Designing an antibody Fv against an AsnC family protein

The target is an AsnC family protein from Bacillota, possibly a single domain of it.

Target sequence: MQKQILEILSEDNQCSARKIAEQIGVSSRSIESNIKKLKGYGMLTRHGSARSGYWKVEIYRELP

Starting Fv, with heavy chain (HC) and light chain (LC) each numbered sequentially: VH: QVQLVQSGAEVKKPGASVKVSCKGSGYASSIKRIHWVRQAPGQRLEWIGEINSGEGETKYNQKFKGRVTLTVDISASTAYMELSSLRSEDTAVYYCARFKLFKGLDIWGQGTLVTVSS VL: DVVMTQSPLSLPVTPGEPASISCRSSQSLINLFGVTLLNWYLQKPGQSPQLLIYGASNRASGVPDRFSGSGSGTDFTLKISRVEAEDVGVYYCMQDFSTVHTFGQGTKVEIK

Modelled complex:
Amino acid sequence: MQKQILEILSEDNQCSARKIAEQIGVSSRSIESNIKKLKGYGMLTRHGSARSGYWKVEIYRELP
Amino acid sequence: QVQLVQSGAEVKKPGASVKVSCKGSGYASSIKRIHWVRQAPGQRLEWIGEINSGEGETKYNQKFKGRVTLTVDISASTAYMELSSLRSEDTAVYYCARFKLFKGLDIWGQGTLVTVSS
Amino acid sequence: DVVMTQSPLSLPVTPGEPASISCRSSQSLINLFGVTLLNWYLQKPGQSPQLLIYGASNRASGVPDRFSGSGSGTDFTLKISRVEAEDVGVYYCMQDFSTVHTFGQGTKVEIK
């Protein structure tokens, strides 16, 4: 699931959690939870304003 | 469906610059992540750099940093690579390619021969 | 930079026979998700490279099932179960693990 979220956001960096959930076939709550985890790993960073921001995807992070 | 069409061959003198274009075409195509790779005669493929068109963010192979500039014109669906201070060692075929996260370079342009000679 | 080493560099084959190409990386290519960031490309004579295998073992769209990839960590293999005339060209492994992506030297497959 987390890999799929990264793949979607790398192609559409403004894609909403609801649209990601529709593409994967899971709940929006599950997507939001996994986005929070990916942010904690440093693999997703929110940029721009709160409403018109976008995601930056980083996969080159070393393991802790 | 998605195609990358590059500009034509170039002949340049040492010290000049060259700008290669890479136009994306096809249904639902977007130039989101473009990588540039070159191949000198008889040599292996060599990665030059990447541009993320959504953020305008670039990353360069340090071998080329300072001489390479990657840009994108989103409205024209076209990526560009400019190489300055050309040397004879820069004679190569230059490719653009679309990058997919975790899947690599899945669509390649036809290549652009750049010849640098006195 | 991550060094990618291929062997052999030249591989003459008879049509219908199997072929095997080795690629070794100077470090592990496995990321946090257990994804192996190793891809294989074929450059046919006079053509652009084309993606064959991604993630060490996944065939790209339209790639025949006679092509298979395997390996983990630092040692990788591309196999062609029965070589056809259209399979001639130079095969490259490439790592996507580090920011600076690197290729192997290439393996030239040709009909003998």

Every structure here, and every verdict on whether a replacement helps, harms or leaves binding alone, is computed rather than measured.

The first design makes the replacement HC L101K and underperforms the starting baseline by a wide margin in silico. HC Leu101, in CDR-H3, rests against target Leu6, Ser10 and Ile59, whereas the lysine variant has no reliably predicted pose. A charge is probably costly to bury in this largely nonpolar patch, and the leucine stays.

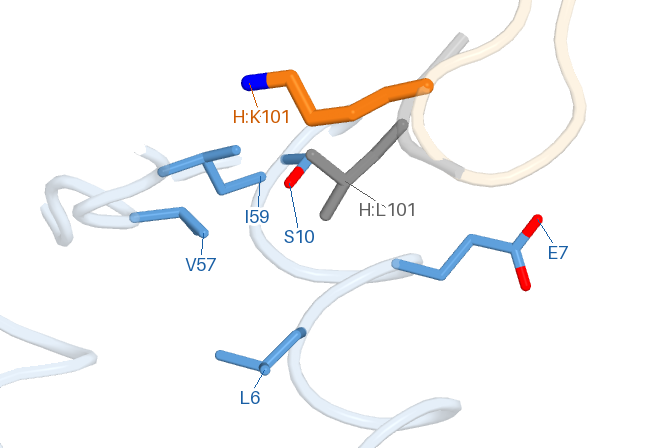
HC L101K near target Leu6, Ser10 and Ile59, with the old side chain in gray, the new one in orange and target residues in blue. The close-ups each come from a single predicted structure, whose polar contacts are dashed; the text follows the consensus of the predictions, so the two can differ.

HC L101R, at the same position, also falls far below the baseline. The leucine's packing again gives way to an uncertain pose. Arginine, like lysine, is long and positively charged, which supports the idea that this patch prefers a hydrocarbon side chain.

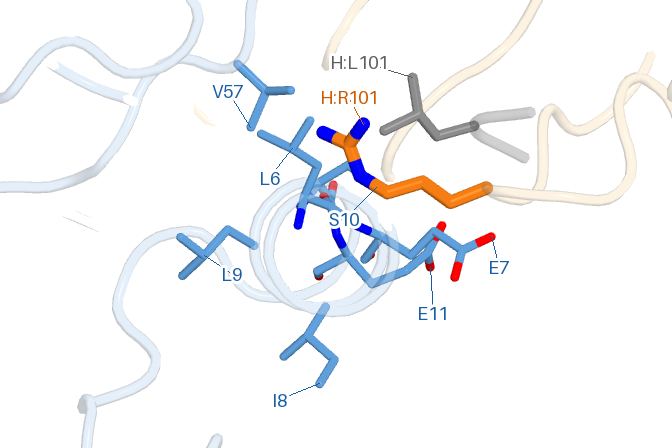
HC L101R superimposed on the baseline pose, near target Leu6, Glu7, Ser10 and Glu11.

With HC F102Y, the design outperforms the baseline in silico and takes its place. The CDR-H3 phenylalanine lies against target Lys3, Leu6, Glu7 and Ile59; tyrosine keeps Lys3 and Glu7, charged neighbors that may suit its hydroxyl. Elsewhere, HC Arg33 gains a hydrogen bond to the backbone of target Ser10, HC Glu50 packs against and hydrogen-bonds to target Tyr60, and HC Glu57 no longer sits close to the like-charged target Glu58. The benefit may therefore come partly from a resettling of the wider interface.

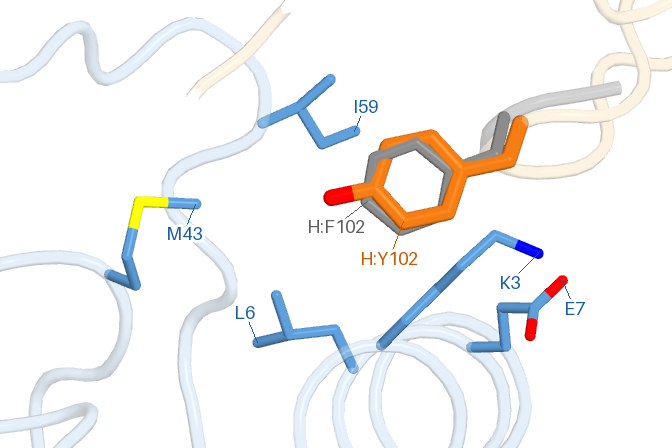
HC F102Y among target Lys3, Leu6, Glu7 and Ile59.

The CDR-H1 replacement HC R33F performs about level with the baseline. Arginine touches target Ser10 and bonds to its backbone, while phenylalanine leans on target Ile59 instead. Nonpolar packing seems to compensate for the lost polar contact, but with no clear gain, arginine is retained.

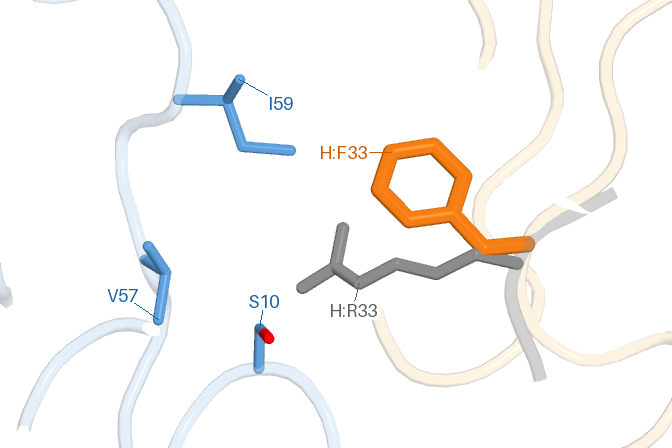
HC R33F beside target Ser10, Val57 and Ile59.

Combining HC R33K + HC L101D + LC F33M gives a design that greatly underperforms in silico. No dependable pose emerges, so only the old contacts offer clues. HC Arg33 holds target Ser10, HC Leu101 covers its nonpolar patch, and LC Phe33 in CDR-L1 nestles against target Gln2, Leu6, Leu38 and Met43. The aspartate is a plausible culprit, given the earlier charges at HC position 101, but its effect cannot be separated from the others.

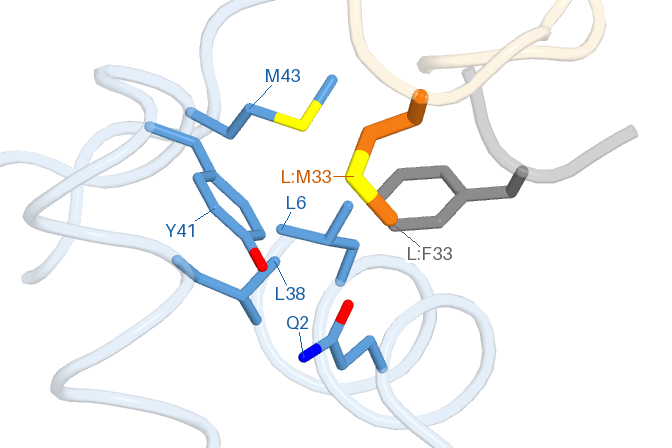
LC F33M with target Gln2, Leu6, Leu38, Tyr41 and Met43.

On its own, HC R33Q underperforms the baseline. The variant cannot be placed with confidence, so it is unclear whether anything replaces the arginine's bond to target Ser10. Since phenylalanine is tolerated here, hydrogen bonding cannot be the whole story; a large, flat group that reaches the target may matter too.

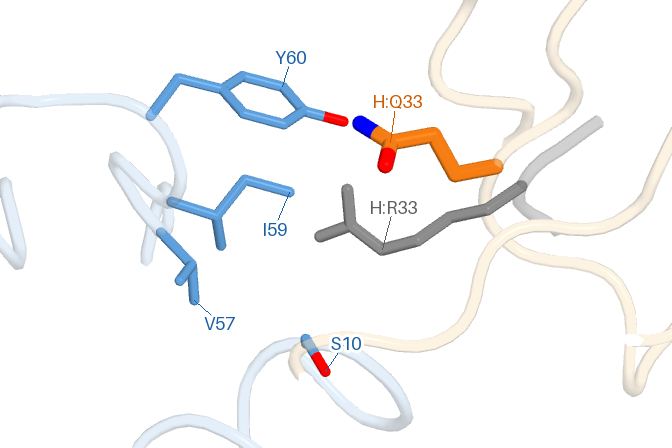
HC R33Q near target Ser10, Val57, Ile59 and Tyr60.

HC S29N + HC Y102A + LC S98D produces a large drop in silico. In the baseline, HC Ser29 in CDR-H1 only grazes target Glu11 and LC Ser98 in CDR-L3 only grazes target Tyr60, while HC Tyr102 lies against target Lys3 and Glu7. Removing that ring is the most obvious loss, though the accompanying replacements and an unresolved pose leave this an inference.

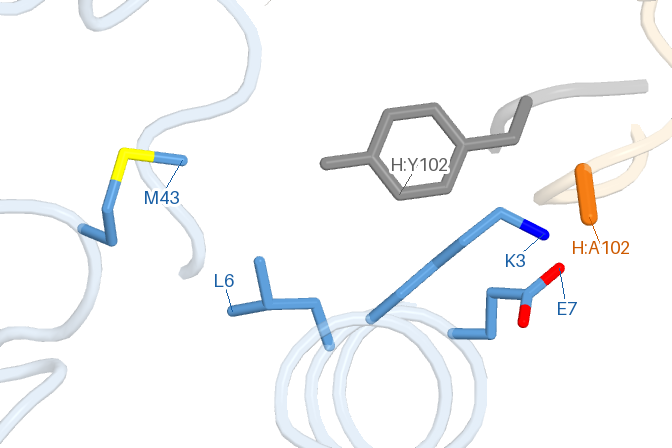
HC Y102A superimposed on the baseline pose, with target Lys3, Leu6, Glu7 and Met43.

The design carrying HC E55I + HC K103R underperforms in silico and is set aside. In CDR-H2, isoleucine meets target Tyr54 and Lys56 just as glutamate does. In CDR-H3, the lysine's salt bridge to target Glu7 dwindles to a marginal touch with arginine, and HC Arg33 also loses its bond to the target Ser10 backbone. These polar losses could explain the decline, but neither replacement can be blamed alone.

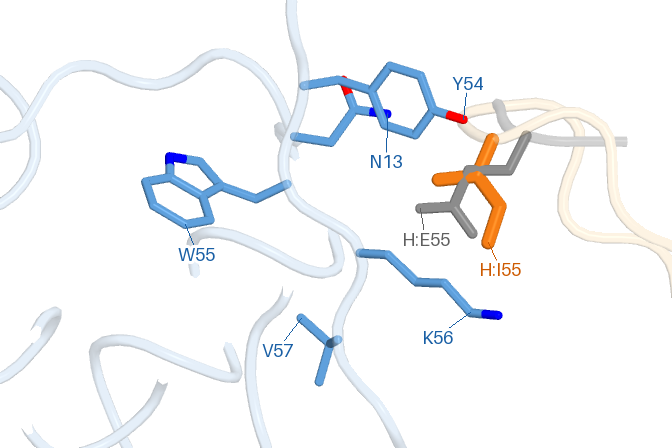
HC E55I alongside target Tyr54, Trp55 and Lys56.

The design carrying HC K103R + LC L32M + LC F33L outperforms in silico and becomes the baseline. This time HC Arg103 keeps the salt bridge to target Glu7, so arginine is not inherently unsuited to the position. In CDR-L1, LC Met32 settles on target Tyr41, where leucine touched Met43 and Leu63. LC Leu33 retains the phenylalanine's contacts with target Gln2, Leu38 and Met43 and trades Leu6 for Tyr41. The new aliphatic pair may fit this hydrophobic surface more comfortably, although the credit belongs to the whole set.

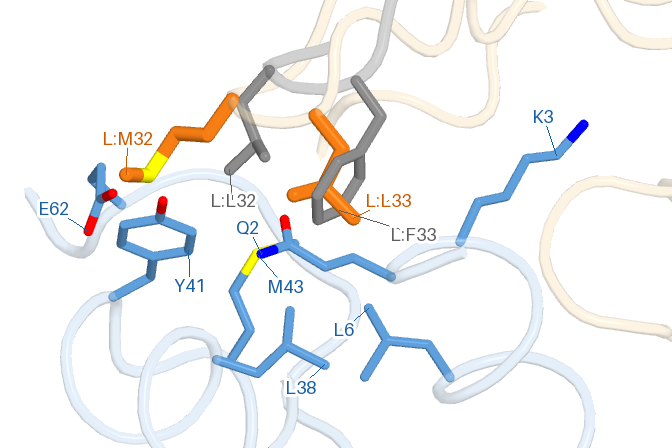
LC L32M + LC F33L facing target Gln2, Leu38, Tyr41 and Met43.

In CDR-L3, LC F97L + LC T99R outperforms that baseline, and both replacements are carried forward. LC Phe97 merely brushes target Tyr60 and Arg61, whereas leucine packs against Arg61 and forms a backbone-to-backbone hydrogen bond with it. The side chain cannot make that bond itself, so its smaller size may let the main chains approach. LC Arg99 lies against target Tyr60, as threonine did, and its share of the gain is unknown.

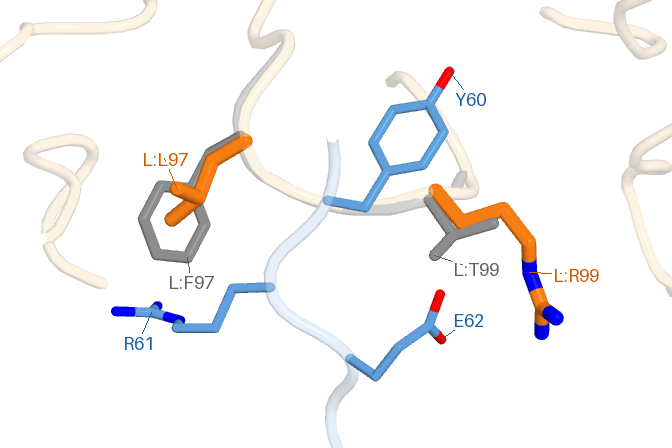
LC F97L + LC T99R next to target Tyr60, Arg61 and Glu62.

Placing LC R99Y + LC H101F in the same loop yields a design that underperforms in silico. Both new rings still contact target Tyr60, but phenylalanine cannot reproduce the histidine's hydrogen bond to it. HC Arg33 and LC Leu97 also lose their packing against target Ser10 and Arg61, respectively. New contacts from HC Glu55 and HC Glu57 to target Lys56 apparently fail to make up the difference.

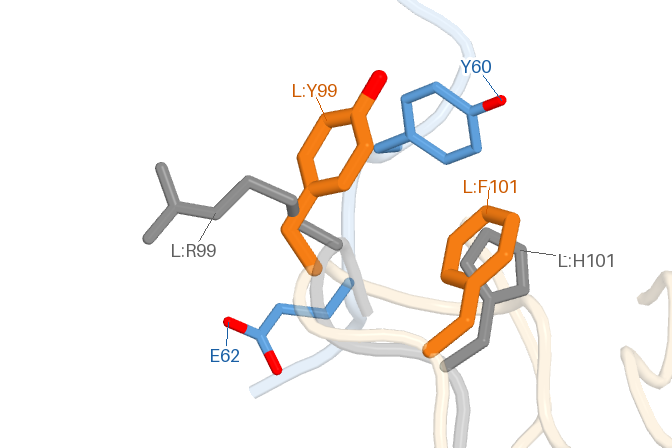
LC R99Y + LC H101F with target Tyr60 and Glu62.

With HC F99M + LC I30F + LC D96S, the design underperforms severely in silico. The original residues only skim the target: HC Phe99 at Glu11 and Ile59, LC Ile30 at Arg61, and LC Asp96 at Tyr60. Afterward, HC Met99 and LC Ser96 skim target Tyr60, LC Phe30 makes no lasting contact, and LC Arg99 even gains a salt bridge to target Glu62. The contacts do not explain so large a drop; the original residues may help shape their loops.

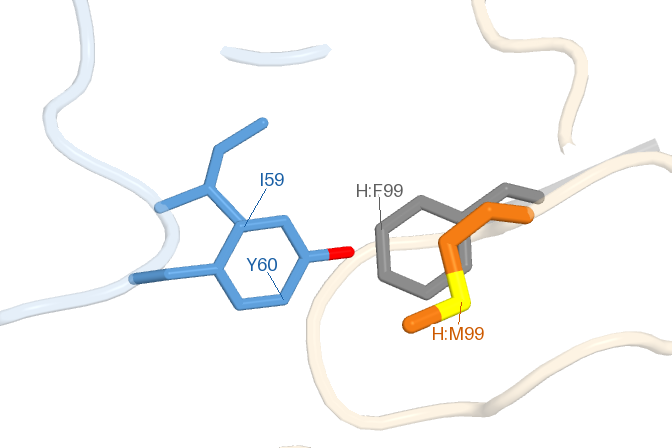
HC F99M near target Ile59 and Tyr60.

HC F99A + HC L101S + LC S98H lands far behind the baseline. HC Phe99 and LC Ser98 touch the target only lightly, but HC Leu101 is seated on target Leu6, Ser10 and Ile59, and the variant has no trustworthy pose. Shrinking both CDR-H3 residues plausibly removes hydrophobic surface and internal support together, though the histidine may also contribute.

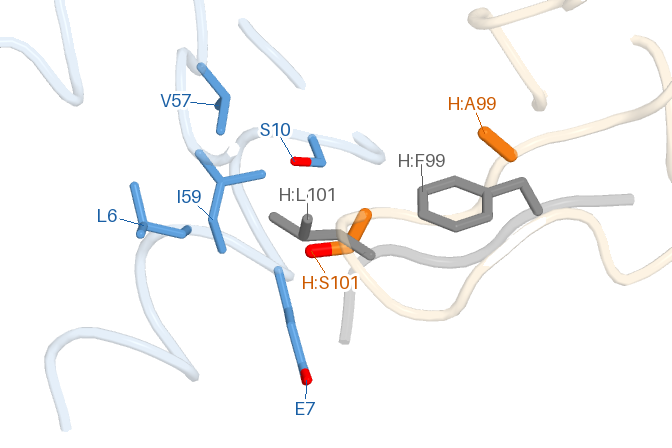
HC F99A + HC L101S by target Leu6, Ser10, Val57 and Ile59.

For HC Y102M + LC V35W + LC L97Q, the result is a steep loss in silico. HC Met102 keeps target Lys3 and Glu7 but gives up Leu6, which the tyrosine touches in this baseline. LC Trp35 adds target Leu6 to the valine's contact with Lys3. LC Gln97 preserves the backbone bond to target Arg61 without the leucine's packing. Farther away, HC Arg33 lets go of target Ser10 and HC Lys59 of target Tyr60, suggesting that the combination disturbs how the whole Fv sits.

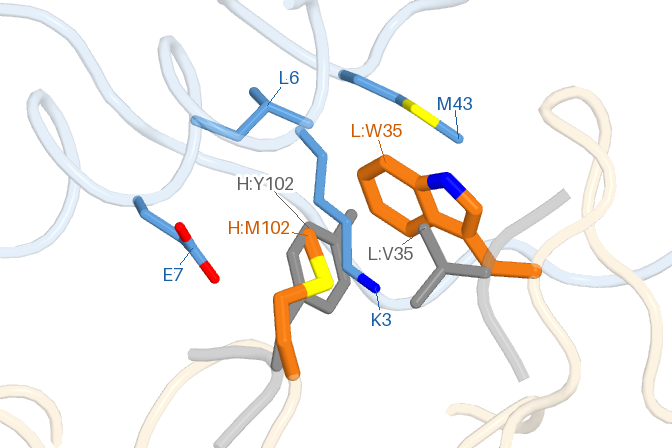
HC Y102M + LC V35W around target Lys3, Leu6 and Glu7.

The combination HC K32R + LC M32P + LC L97F underperforms the baseline. HC Arg32 keeps the lysine's packing against target Glu11 and adds a hydrogen bond to its backbone. However, LC Pro32 abandons target Tyr41 for faint contacts with Met43 and Arg61, and LC Phe97 loses the leucine's hold on target Arg61. HC Arg33 also stops packing against target Ser10. An added hydrogen bond apparently cannot offset losses spread across the interface.

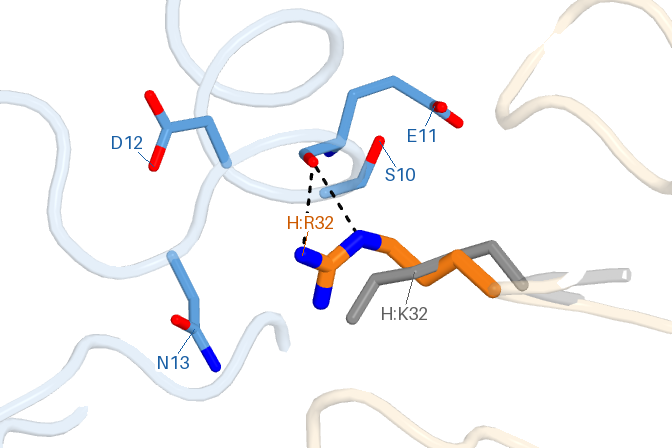
HC K32R beside target Ser10, Glu11, Asp12 and Asn13.

Pairing HC R33I + LC L97F likewise underperforms in silico. Isoleucine makes no stable target contact where arginine engaged Ser10, and phenylalanine again exchanges the bond and packing at target Arg61 for a glancing touch on Tyr60. Either loss could account for the result.

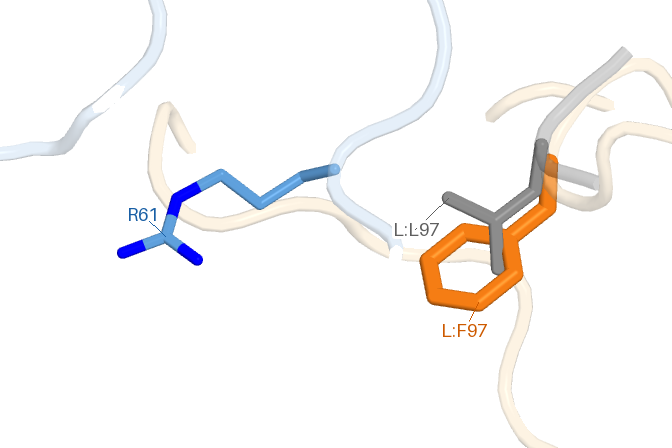
LC L97F next to target Arg61.

HC R33L + LC L97Y also underperforms, leaving the baseline unchanged. HC Leu33 finds no steady partner, LC Tyr97 only brushes target Tyr60 instead of holding Arg61, and HC Glu50 loses its packing against target Tyr60. The pattern suggests that branched aliphatic residues lack the reach for HC position 33 and that aromatic rings fit poorly at LC position 97, though neither effect is isolated.

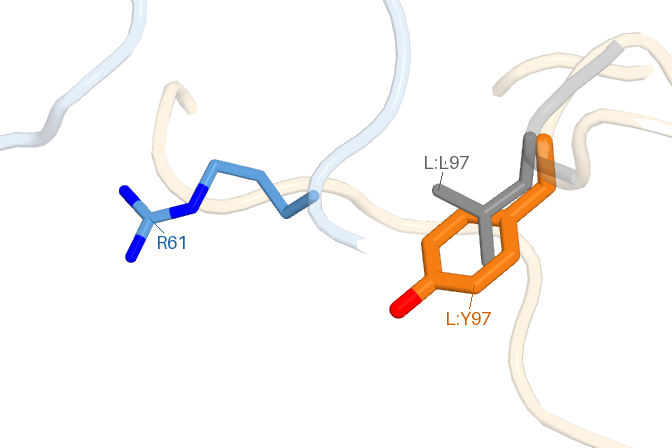
LC L97Y next to target Arg61.

The best design overall carries HC F102Y + HC K103R + LC L32M + LC F33L + LC F97L + LC T99R. It far outperforms the starting Fv in silico, and its interface is predicted with moderate confidence.

Final sequence: VH: QVQLVQSGAEVKKPGASVKVSCKGSGYASSIKRIHWVRQAPGQRLEWIGEINSGEGETKYNQKFKGRVTLTVDISASTAYMELSSLRSEDTAVYYCARFKLYRGLDIWGQGTLVTVSS VL: DVVMTQSPLSLPVTPGEPASISCRSSQSLINMLGVTLLNWYLQKPGQSPQLLIYGASNRASGVPDRFSGSGSGTDFTLKISRVEAEDVGVYYCMQDLSRVHTFGQGTKVEIK

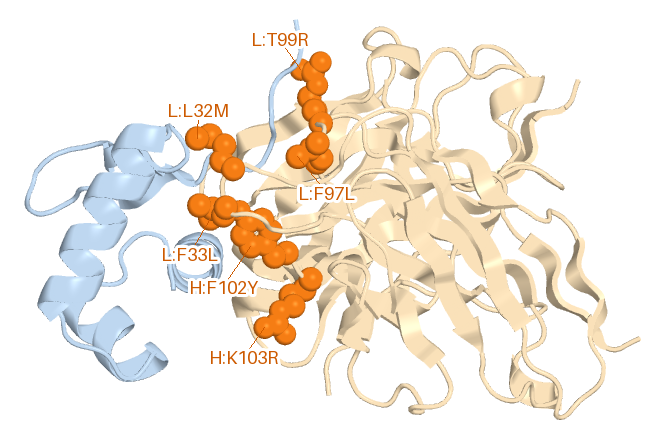
The final complex, with the target in pale blue, the Fv in pale orange and the side chains that differ from the start as orange spheres.

Against this target, the predictions favor a CDR-H3 with a hydrophobic center and positive flanks. HC Leu101 covers target Leu6, Ser10 and Ile59, HC Tyr102 lies along target Lys3, Leu6 and Glu7, and HC Lys100 and HC Arg103 pair with target Glu11 and Glu7, respectively. Nearby, HC position 33 does best with a side chain that reaches the target, either arginine or phenylalanine, and the acidic HC Glu57 complements target Lys56.

In the light chain, the favored design uses methionine and leucine at positions 32 and 33 to cover target Leu38, Tyr41 and Met43, and leucine at position 97 to sit against target Arg61. Target Tyr60 appears best served by partners that both pack and hydrogen-bond, namely LC His101 and HC Glu50.

The predictions argue most directly against a positive charge at HC position 101 and glutamine at HC position 33. Less directly, from combined replacements, they disfavor aspartate or serine at HC position 101, losing the ring at HC position 102, and aromatics at LC position 97. They also advise caution with HC Phe99, LC Ile30 and LC Asp96, which hardly meet the target yet are costly to replace together.